The target is large ribosomal subunit protein mL53 from Unionidae, possibly just one domain of it.

Target sequence: MSLKIKQAIGTLLQTFHLRAIKNFKFSFDPYGNNTRSVRDMVFHMHSPRILQTNQNCSMKVNVMSDKSEPRIDITFVDGHKVLFKTENLTTLDILQRLKTFNAEKDPKKDENAAEAVAATKKGKIARKK

Starting binder: DGELRARAHVEDAILHVIFRVGDEPDFRMPFELDPDSISEEEILHKFNVALEIFIELREDQNQ

A model of the two together, with the target as the first chain:
């Protein structure tokens, strides 16, 4: 991945928020083709900073075994549903399009509950590696 | 790097895989399970998928 692309992704992630998103579902076969961008999106969207932007957003990862095309299903808070068929989309493509939808559907910015981020923790029994 | 620790638990047909490196905040990924056929093999498969995502993409981020 070129340095310019990494910088563009970082910039988009730095201001990314889930305020307009109700559900985020990732579906891919780990043995299928062209799964890099959906795996990138799983990693980025589960980062603690992004999750804190909307604690009511539901995240689910669906691991498939039938070689189906990788995809991301998003339901926005207004009920609108978007499907990304990620086989031919890069991580940058997906983030750019989501930023546009988020801007259109943002219920307005607030500086709510930023303090709650620091209180999240769950250290329990280690199991496997 | 810090020491990588991983754990997982099942709640309501969701496999929660949690990673921690050193003193960093927990990184959590929820995977759907088939409620009709939850098996040890399925859990291990999805845990390995989560591990590959975390290790591979974390290394890319650190480059």
């Amino acid at each position: 991945m070129s340095l310019k692309i990494k910088q563009a992704i970082g910039t988009l992630l730095q201001t990314f928020h889930l305020r307009a998103i109700k559900n985020f579902k990732f579906s891919f076969d780990p043995y299928g083709n062209n799964t890099r961008s959906v795996r990138d999106m799983v990693f980025h969207m589960h980062s603690p900073r992004i999750l804190q932007t909307n604690q009511n957003c539901s995240m689910k990862v669906n691991v498939m075994s039938d070689k189906s095309e990788p995809r991301i299903d998003i339901t926005f808070v207004d009920g609108h549903k978007v499907l990304f068929k990620t086989e031919n989309l890069t991580t940058l493509d997906i983030l750019q399009r989501l930023k546009t939808f988020n801007a259109e559907k943002d219920p307005k910015k607030d500086e709510n509950a930023a303090e709650a981020v620091a209180a999240t923790k769950k250290g329990k029994i280690a199991r496997k590696k | 790097d810090g020491e990588l620790r991983a754990r997982a638990h099942v709640e309501d047909a969701i496999l929660h895989v949690i990673f921690r490196v050193g003193d960093e905040p927990d990184f959590r990924m929820p995977f759907e399970l088939d409620p009709d056929s939850i098996s040890e093999e399925e859990i291990l498969h999805k845990f390995n998928v989560a591990l590959e995502i975390f290790i591979e993409l974390r290394e890319d981020q650190n480059q």

Structures and outcomes here are computed rather than measured, and each change in binding reflects how a prediction model judges that variant's interface.

## Trial 1: E32I+L51F+F54L

E32I+L51F+F54L is predicted to strongly disfavor binding, and the variant has no reliable docked position. In the parent sequence, E32 on the binder's third strand forms a salt bridge with target K25, lies against K60 and hydrogen bonds backbone to backbone with V61. Isoleucine could keep that backbone pairing but cannot supply the charge. On the binder's helix, L51 has no lasting target contact and F54 only grazes target F43. The lost salt bridge is a plausible cause, though the three mutations cannot be separated.

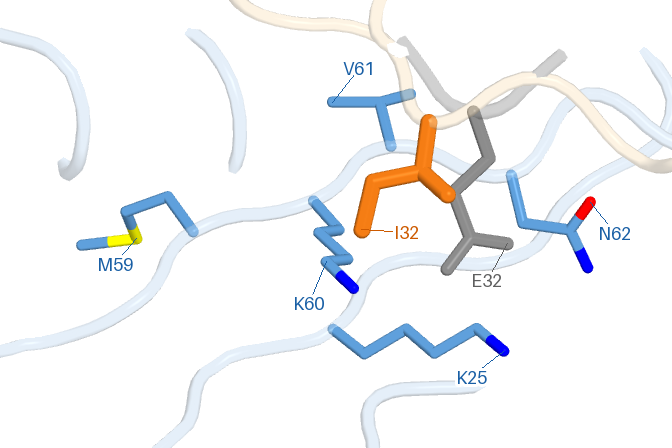
E32I overlaid on the parent's pose near target K25, K60 and V61, with the old side chain gray, the new one orange and target residues blue. Throughout, dashed lines are the polar contacts of just the one model drawn; the discussion ignores those that don't recur across predictions.

## Trial 2: F54W

When F54W is introduced into the parent sequence, predicted binding is greatly weakened, and the model cannot place the binder with confidence. F54 only brushes target F43, so there is little contact to lose. The larger indole may crowd that ring or the binder's own side chains.

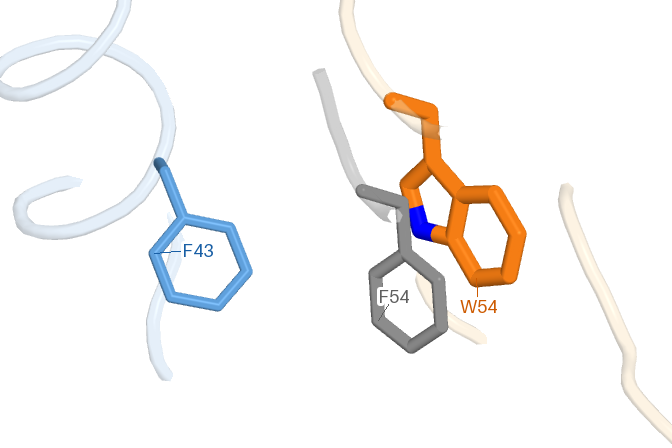
F54W beside target F43.

## Trial 3: R7M+F31Y+L51Y

Introduce R7M+F31Y+L51Y and what you get is a steep decline in predicted binding, with no dependable pose. Of these binder residues only F31, on the third strand, engages the target, resting on V61 and V63. A tyrosine hydroxyl would find no hydrogen-bonding partner in those valine side chains, but the mutations at R7 and L51 could equally be responsible.

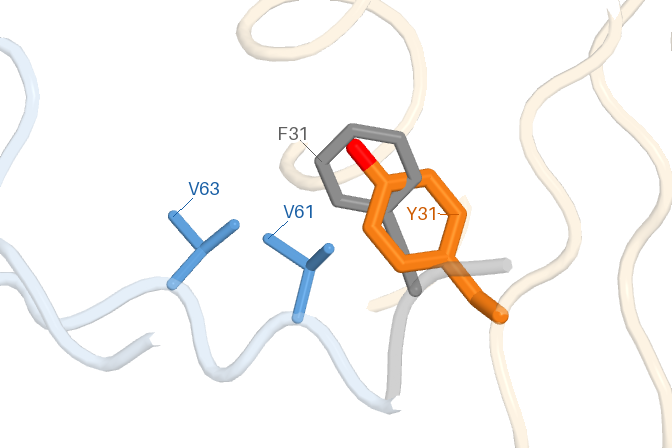
F31Y with target V61 and V63.

## Trial 4: F47L

With F47L in place, the binder is predicted to fall far short of the parent sequence, and its placement becomes uncertain. F47 sits on the binder's helix without a steady target contact, so the interface offers no explanation. Its ring may help hold the binder's own fold together.

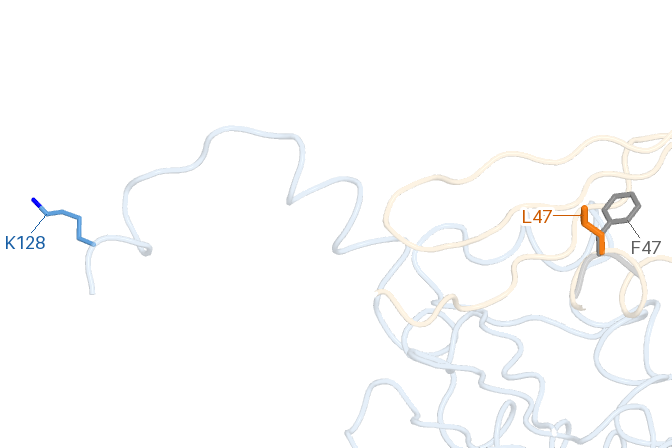
F47L, shown with target K128.

## Trial 5: R7M

R7M, on the binder's first strand, heavily disfavors binding in the prediction and yields no credible pose. It removes a positive charge, but R7 has no regular partner on the target, so contacts do not account for the loss. Since R7M does this alone, trial 3 says little about either tyrosine.

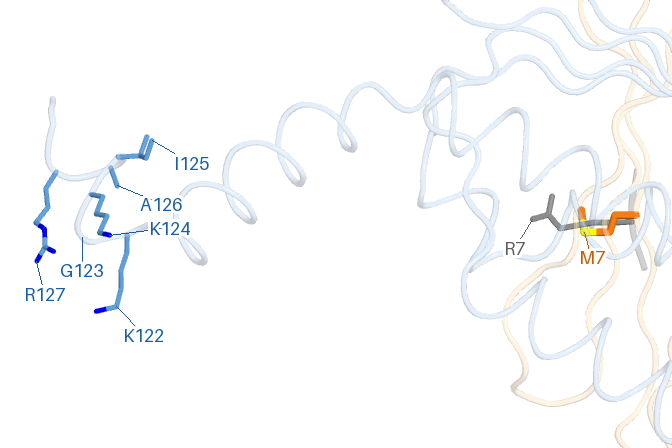
R7M, shown with target K122 through R127.

## Trial 6: E32N

When E32N enters the parent sequence, modelled binding is much weakened and the docking becomes unreliable. Asparagine is polar, but shorter than glutamate and neutral, so it cannot reproduce the salt bridge to target K25. Both replacements tried here remove the charge, which suggests that the strand pairing with target V61 benefits from an acid facing the nearby lysines.

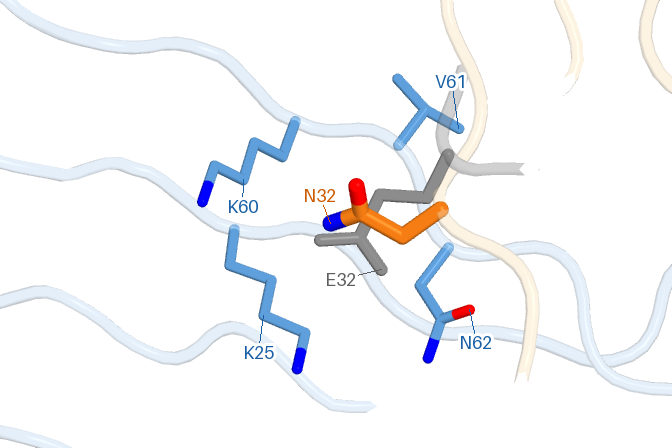
E32N with target K25, K60, V61 and N62.

## Trial 7: R7E

Make R7E and you get a sharp drop in computed binding, again without a trustworthy pose. Reversing the charge fares poorly, as removing it did. The arginine may matter to the binder's structure or overall charge, though no target contact shows why.

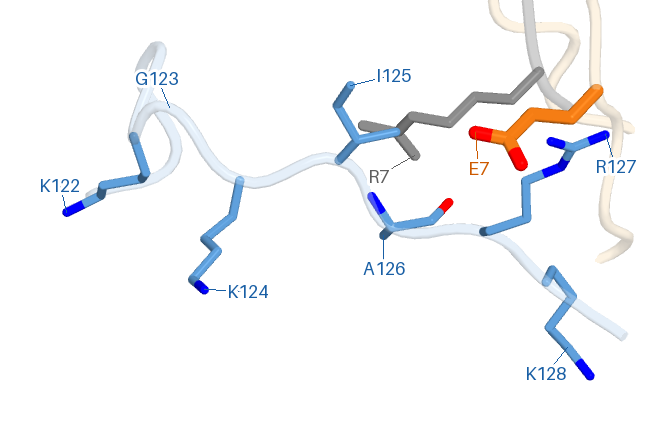
R7E, shown with target K122 through K128.

## Trial 8: V49N

Carrying V49N, the binder is expected to underperform the parent sequence by a wide margin, and no clear binding position emerges. V49 projects from the binder's helix onto target F28, P30 and V63, a nonpolar patch. Asparagine is similar in size, but its amide would probably give up water there without gaining hydrogen bonds.

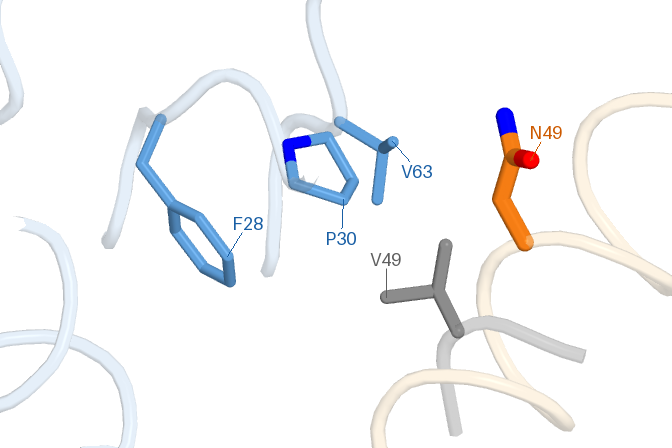
V49N with target F28, P30 and V63.

## Trial 9: V49E

V49E, within the same binding region, is predicted to strongly disfavor binding and leaves the pose unresolved. A carboxylate is even costlier than an amide to bury where valine meets target F28, P30 and V63. Together, the two variants suggest that this position needs a hydrophobic side chain.

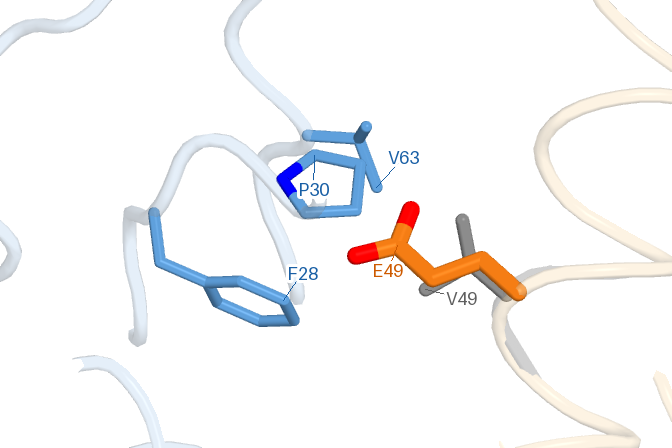
V49E overlaid on the parent's pose, with target F28, P30 and V63.

## Trial 10: Q61K

Once Q61K is introduced, predicted binding is severely weakened, and the model settles on no convincing complex. Near the end of the binder's helix, Q61 lies against target F43 and hydrogen bonds to H44. Lysine adds a charge and cannot accept a hydrogen bond, so it may suit this spot less well than the neutral amide.

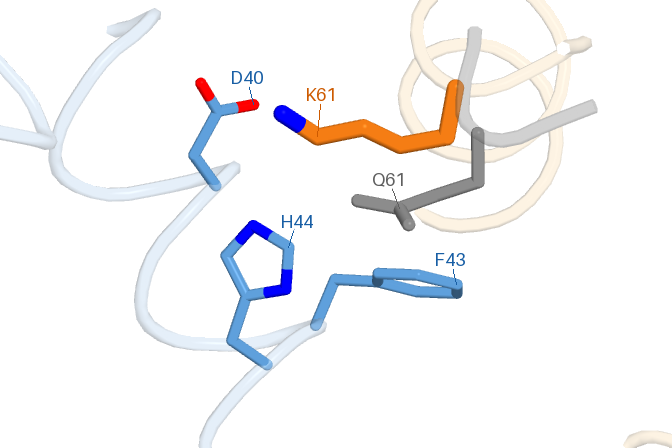
Q61K with target D40, F43 and H44.

## Trial 11: L44E

Introduce L44E and the result is a large fall in predicted binding, with the binder's position in doubt. L44, on the binder's helix, has no persistent target contact to explain this. Trading a hydrophobic residue for an acid may disturb the binder's internal packing.

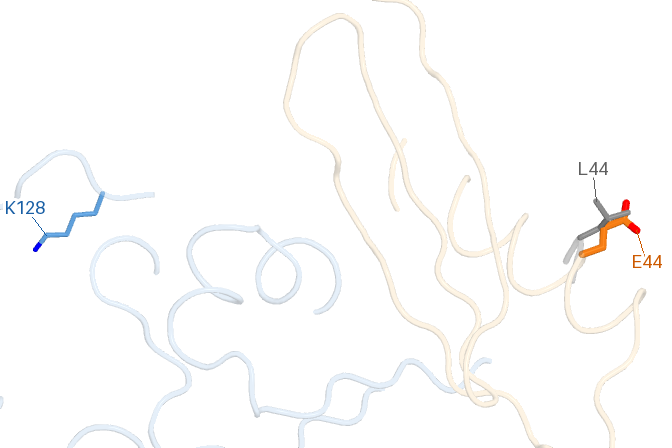
L44E, shown with target K128.

## Trial 12: I53W+L57D+R58I

With I53W+L57D+R58I in place, the modelled binder trails the parent sequence by a long way and cannot be docked reliably. All three positions face the target from the binder's helix: I53 meets R39, V42 and F43, L57 meets R36, R39, D40 and F43, and R58 leans on F43. Tryptophan could overfill the space at 53, and aspartate at 57 could repel target D40, but neither effect is isolated.

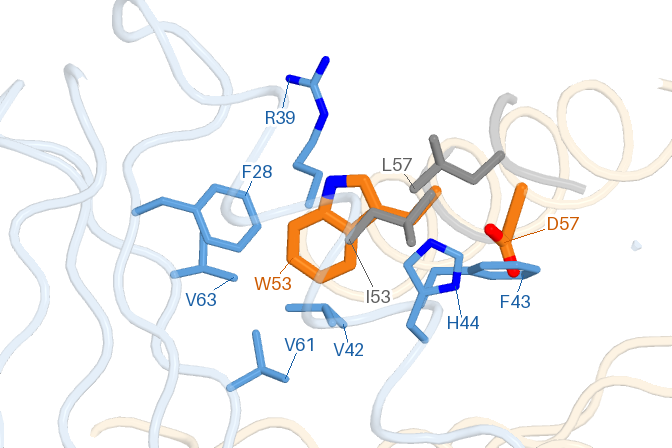
I53W and L57D overlaid on the parent's pose, with target residues including F28, R39, V42 and F43.

## Trial 13: L57V

L57V is predicted to favor binding, and this variant becomes the parent sequence. The shorter valine keeps contact with target F43 while giving up leucine's contacts with R36, R39 and D40. Elsewhere, binder F27 now reaches target P48. Leucine may have been too bulky beside those charged residues, with the smaller side chain letting the binder settle more comfortably.

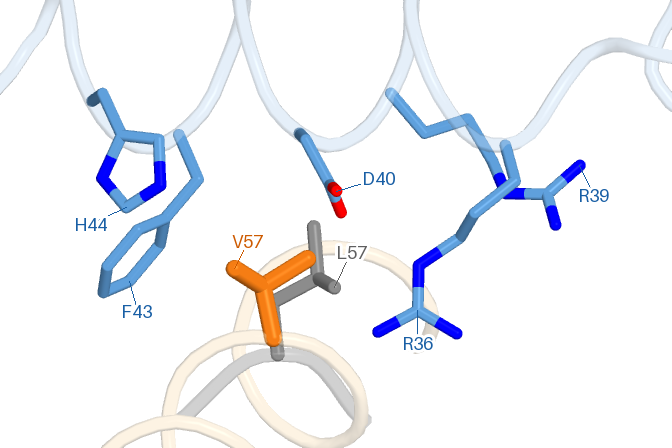
L57V with target R36, R39, D40, F43 and H44.

## Trial 14: F31W

When F31W is introduced into the new parent sequence, computed binding is greatly weakened. Tryptophan still rests on target V61 and V63, but the binder shifts and its neighboring E32 loses the salt bridge to target K25. The larger ring probably fits only by displacing the strand, and the result is consistent with that salt bridge mattering.

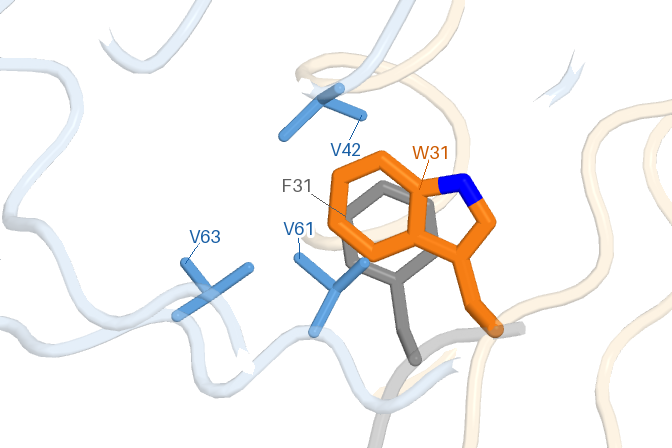
F31W with target V42, V61 and V63.

## Trial 15: A8G+F27W+Q63N

Introduce A8G+F27W+Q63N and what you get is an improvement in predicted binding, so all three are carried into the parent sequence. On the third strand, W27 covers the same target residues as phenylalanine did, F43, H46, S47 and P48, with a broader ring, and nearby binder M29 gains contact with F43. At the binder's C terminus, N63 makes a backbone hydrogen bond to target K6, which Q63 only skimmed. Position 8 has no steady target contact before or after. Fuller packing and the new bond could both help, but no mutation can be credited alone.

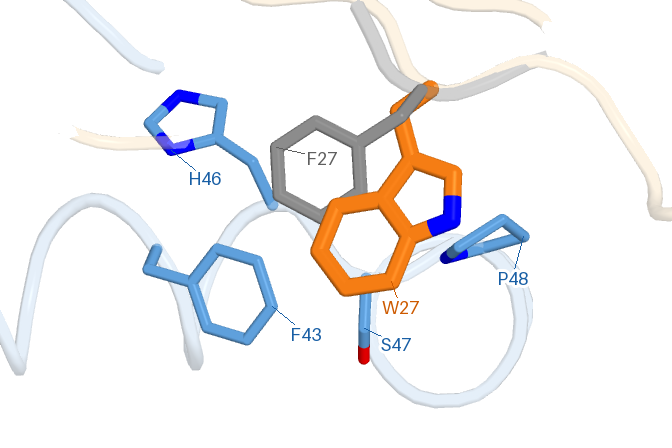
F27W with target F43, H46, S47 and P48, the old binder overlaid on the new pose.

## Trial 16: R5K+R58S+D60P

With R5K+R58S+D60P in place, the binder is predicted to do far worse than the parent sequence. Binder position 5 remains without a regular target partner, and S58 still touches target F43. The clearest change is at 60, where aspartate made a salt bridge with target R36 and a backbone hydrogen bond to K6, and proline makes neither. Binder Q61 also loses contact with target H44. Proline, lacking a backbone NH, may distort the end of the helix, although the other mutations could contribute.

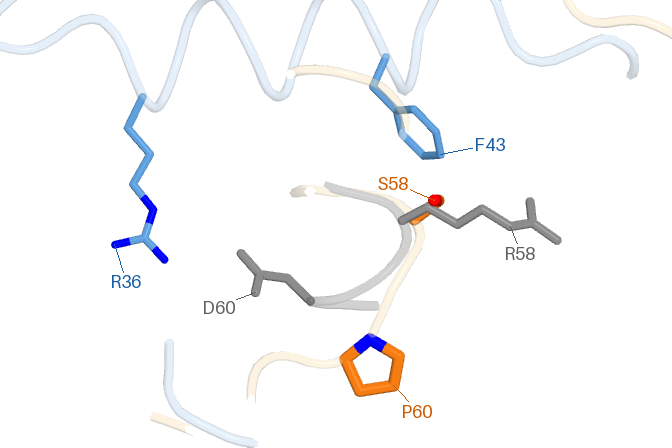
D60P and R58S with target R36 and F43.

## Trial 17: H9Y

H9Y, on the binder's first strand, disfavors binding in the model, and is not kept. Neither histidine nor tyrosine makes a sustained contact with the target, so the contacts leave this decline unexplained.

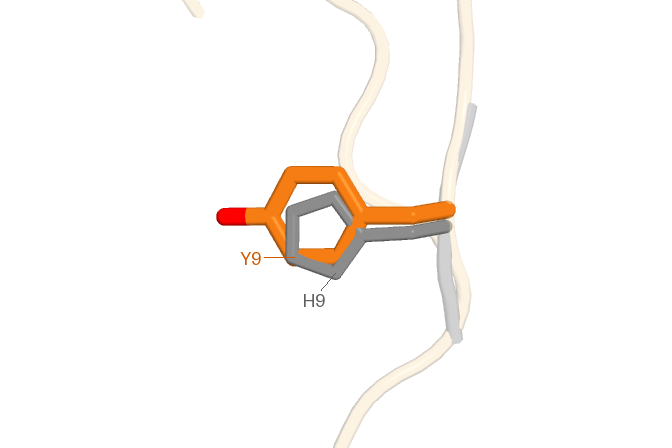
H9Y, with no target residue close enough to be drawn.

## Trial 18: V57G

When V57G is introduced into the parent sequence, predicted binding is greatly improved, and the mutation is kept. In this parent, valine lies against target D40 and F43, whereas glycine scarcely reaches F43. The gain comes even though binder D60 ends up near the like-charged target D40 and binder Q61 loses contact with target H44. Glycine usually destabilizes a helix, but the progression from leucine to valine to glycine suggests that relieving crowding matters more here.

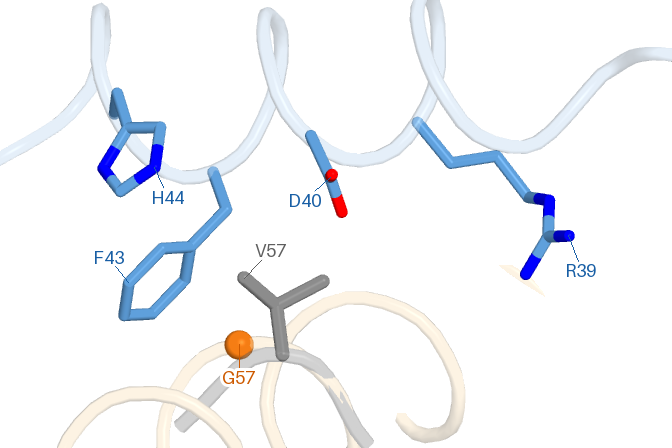
V57G with target R39, D40, F43 and H44.

## The resulting design

This last variant, A8G+F27W+L57G+Q63N relative to the start, is the best overall. It is predicted to bind far better than the starting binder, and its interface is modelled with confidence.

Final binder: DGELRARGHVEDAILHVIFRVGDEPDWRMPFELDPDSISEEEILHKFNVALEIFIEGREDQNN

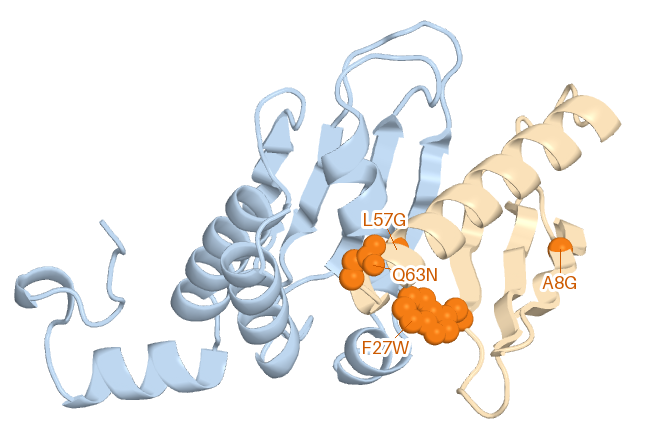
The final complex, with the target pale blue, the binder pale orange and side chains that differ from the start as orange spheres.

## What the target wants

The predictions favor a binder that presents a strand and a helix together. Along the strand, binder P30 and E32 pair through their backbones with target V61. Position 32 does best as an acid that reaches target K25, and 31 as a phenylalanine on V61 and V63. An aromatic at 27, tryptophan in the best design, joins M29 over target F43 and H46.

On the binder's helix, the predictions favor a hydrophobic residue at 49 against target F28, P30 and V63, and minimal bulk at 57. Binder I53, F54, R58 and Q61 gather around target F43, while E56 forms a salt bridge with target R39 and the backbone of N63 bonds to target K6.

They argue against polar residues at binder position 49, losing the charge at 32, tryptophan at 31 or 54, lysine at 61 and, less certainly, proline at 60. They also favor leaving binder R7, H9, L44 and F47 alone, since mutations there lower predicted binding even without a steady contact to the target.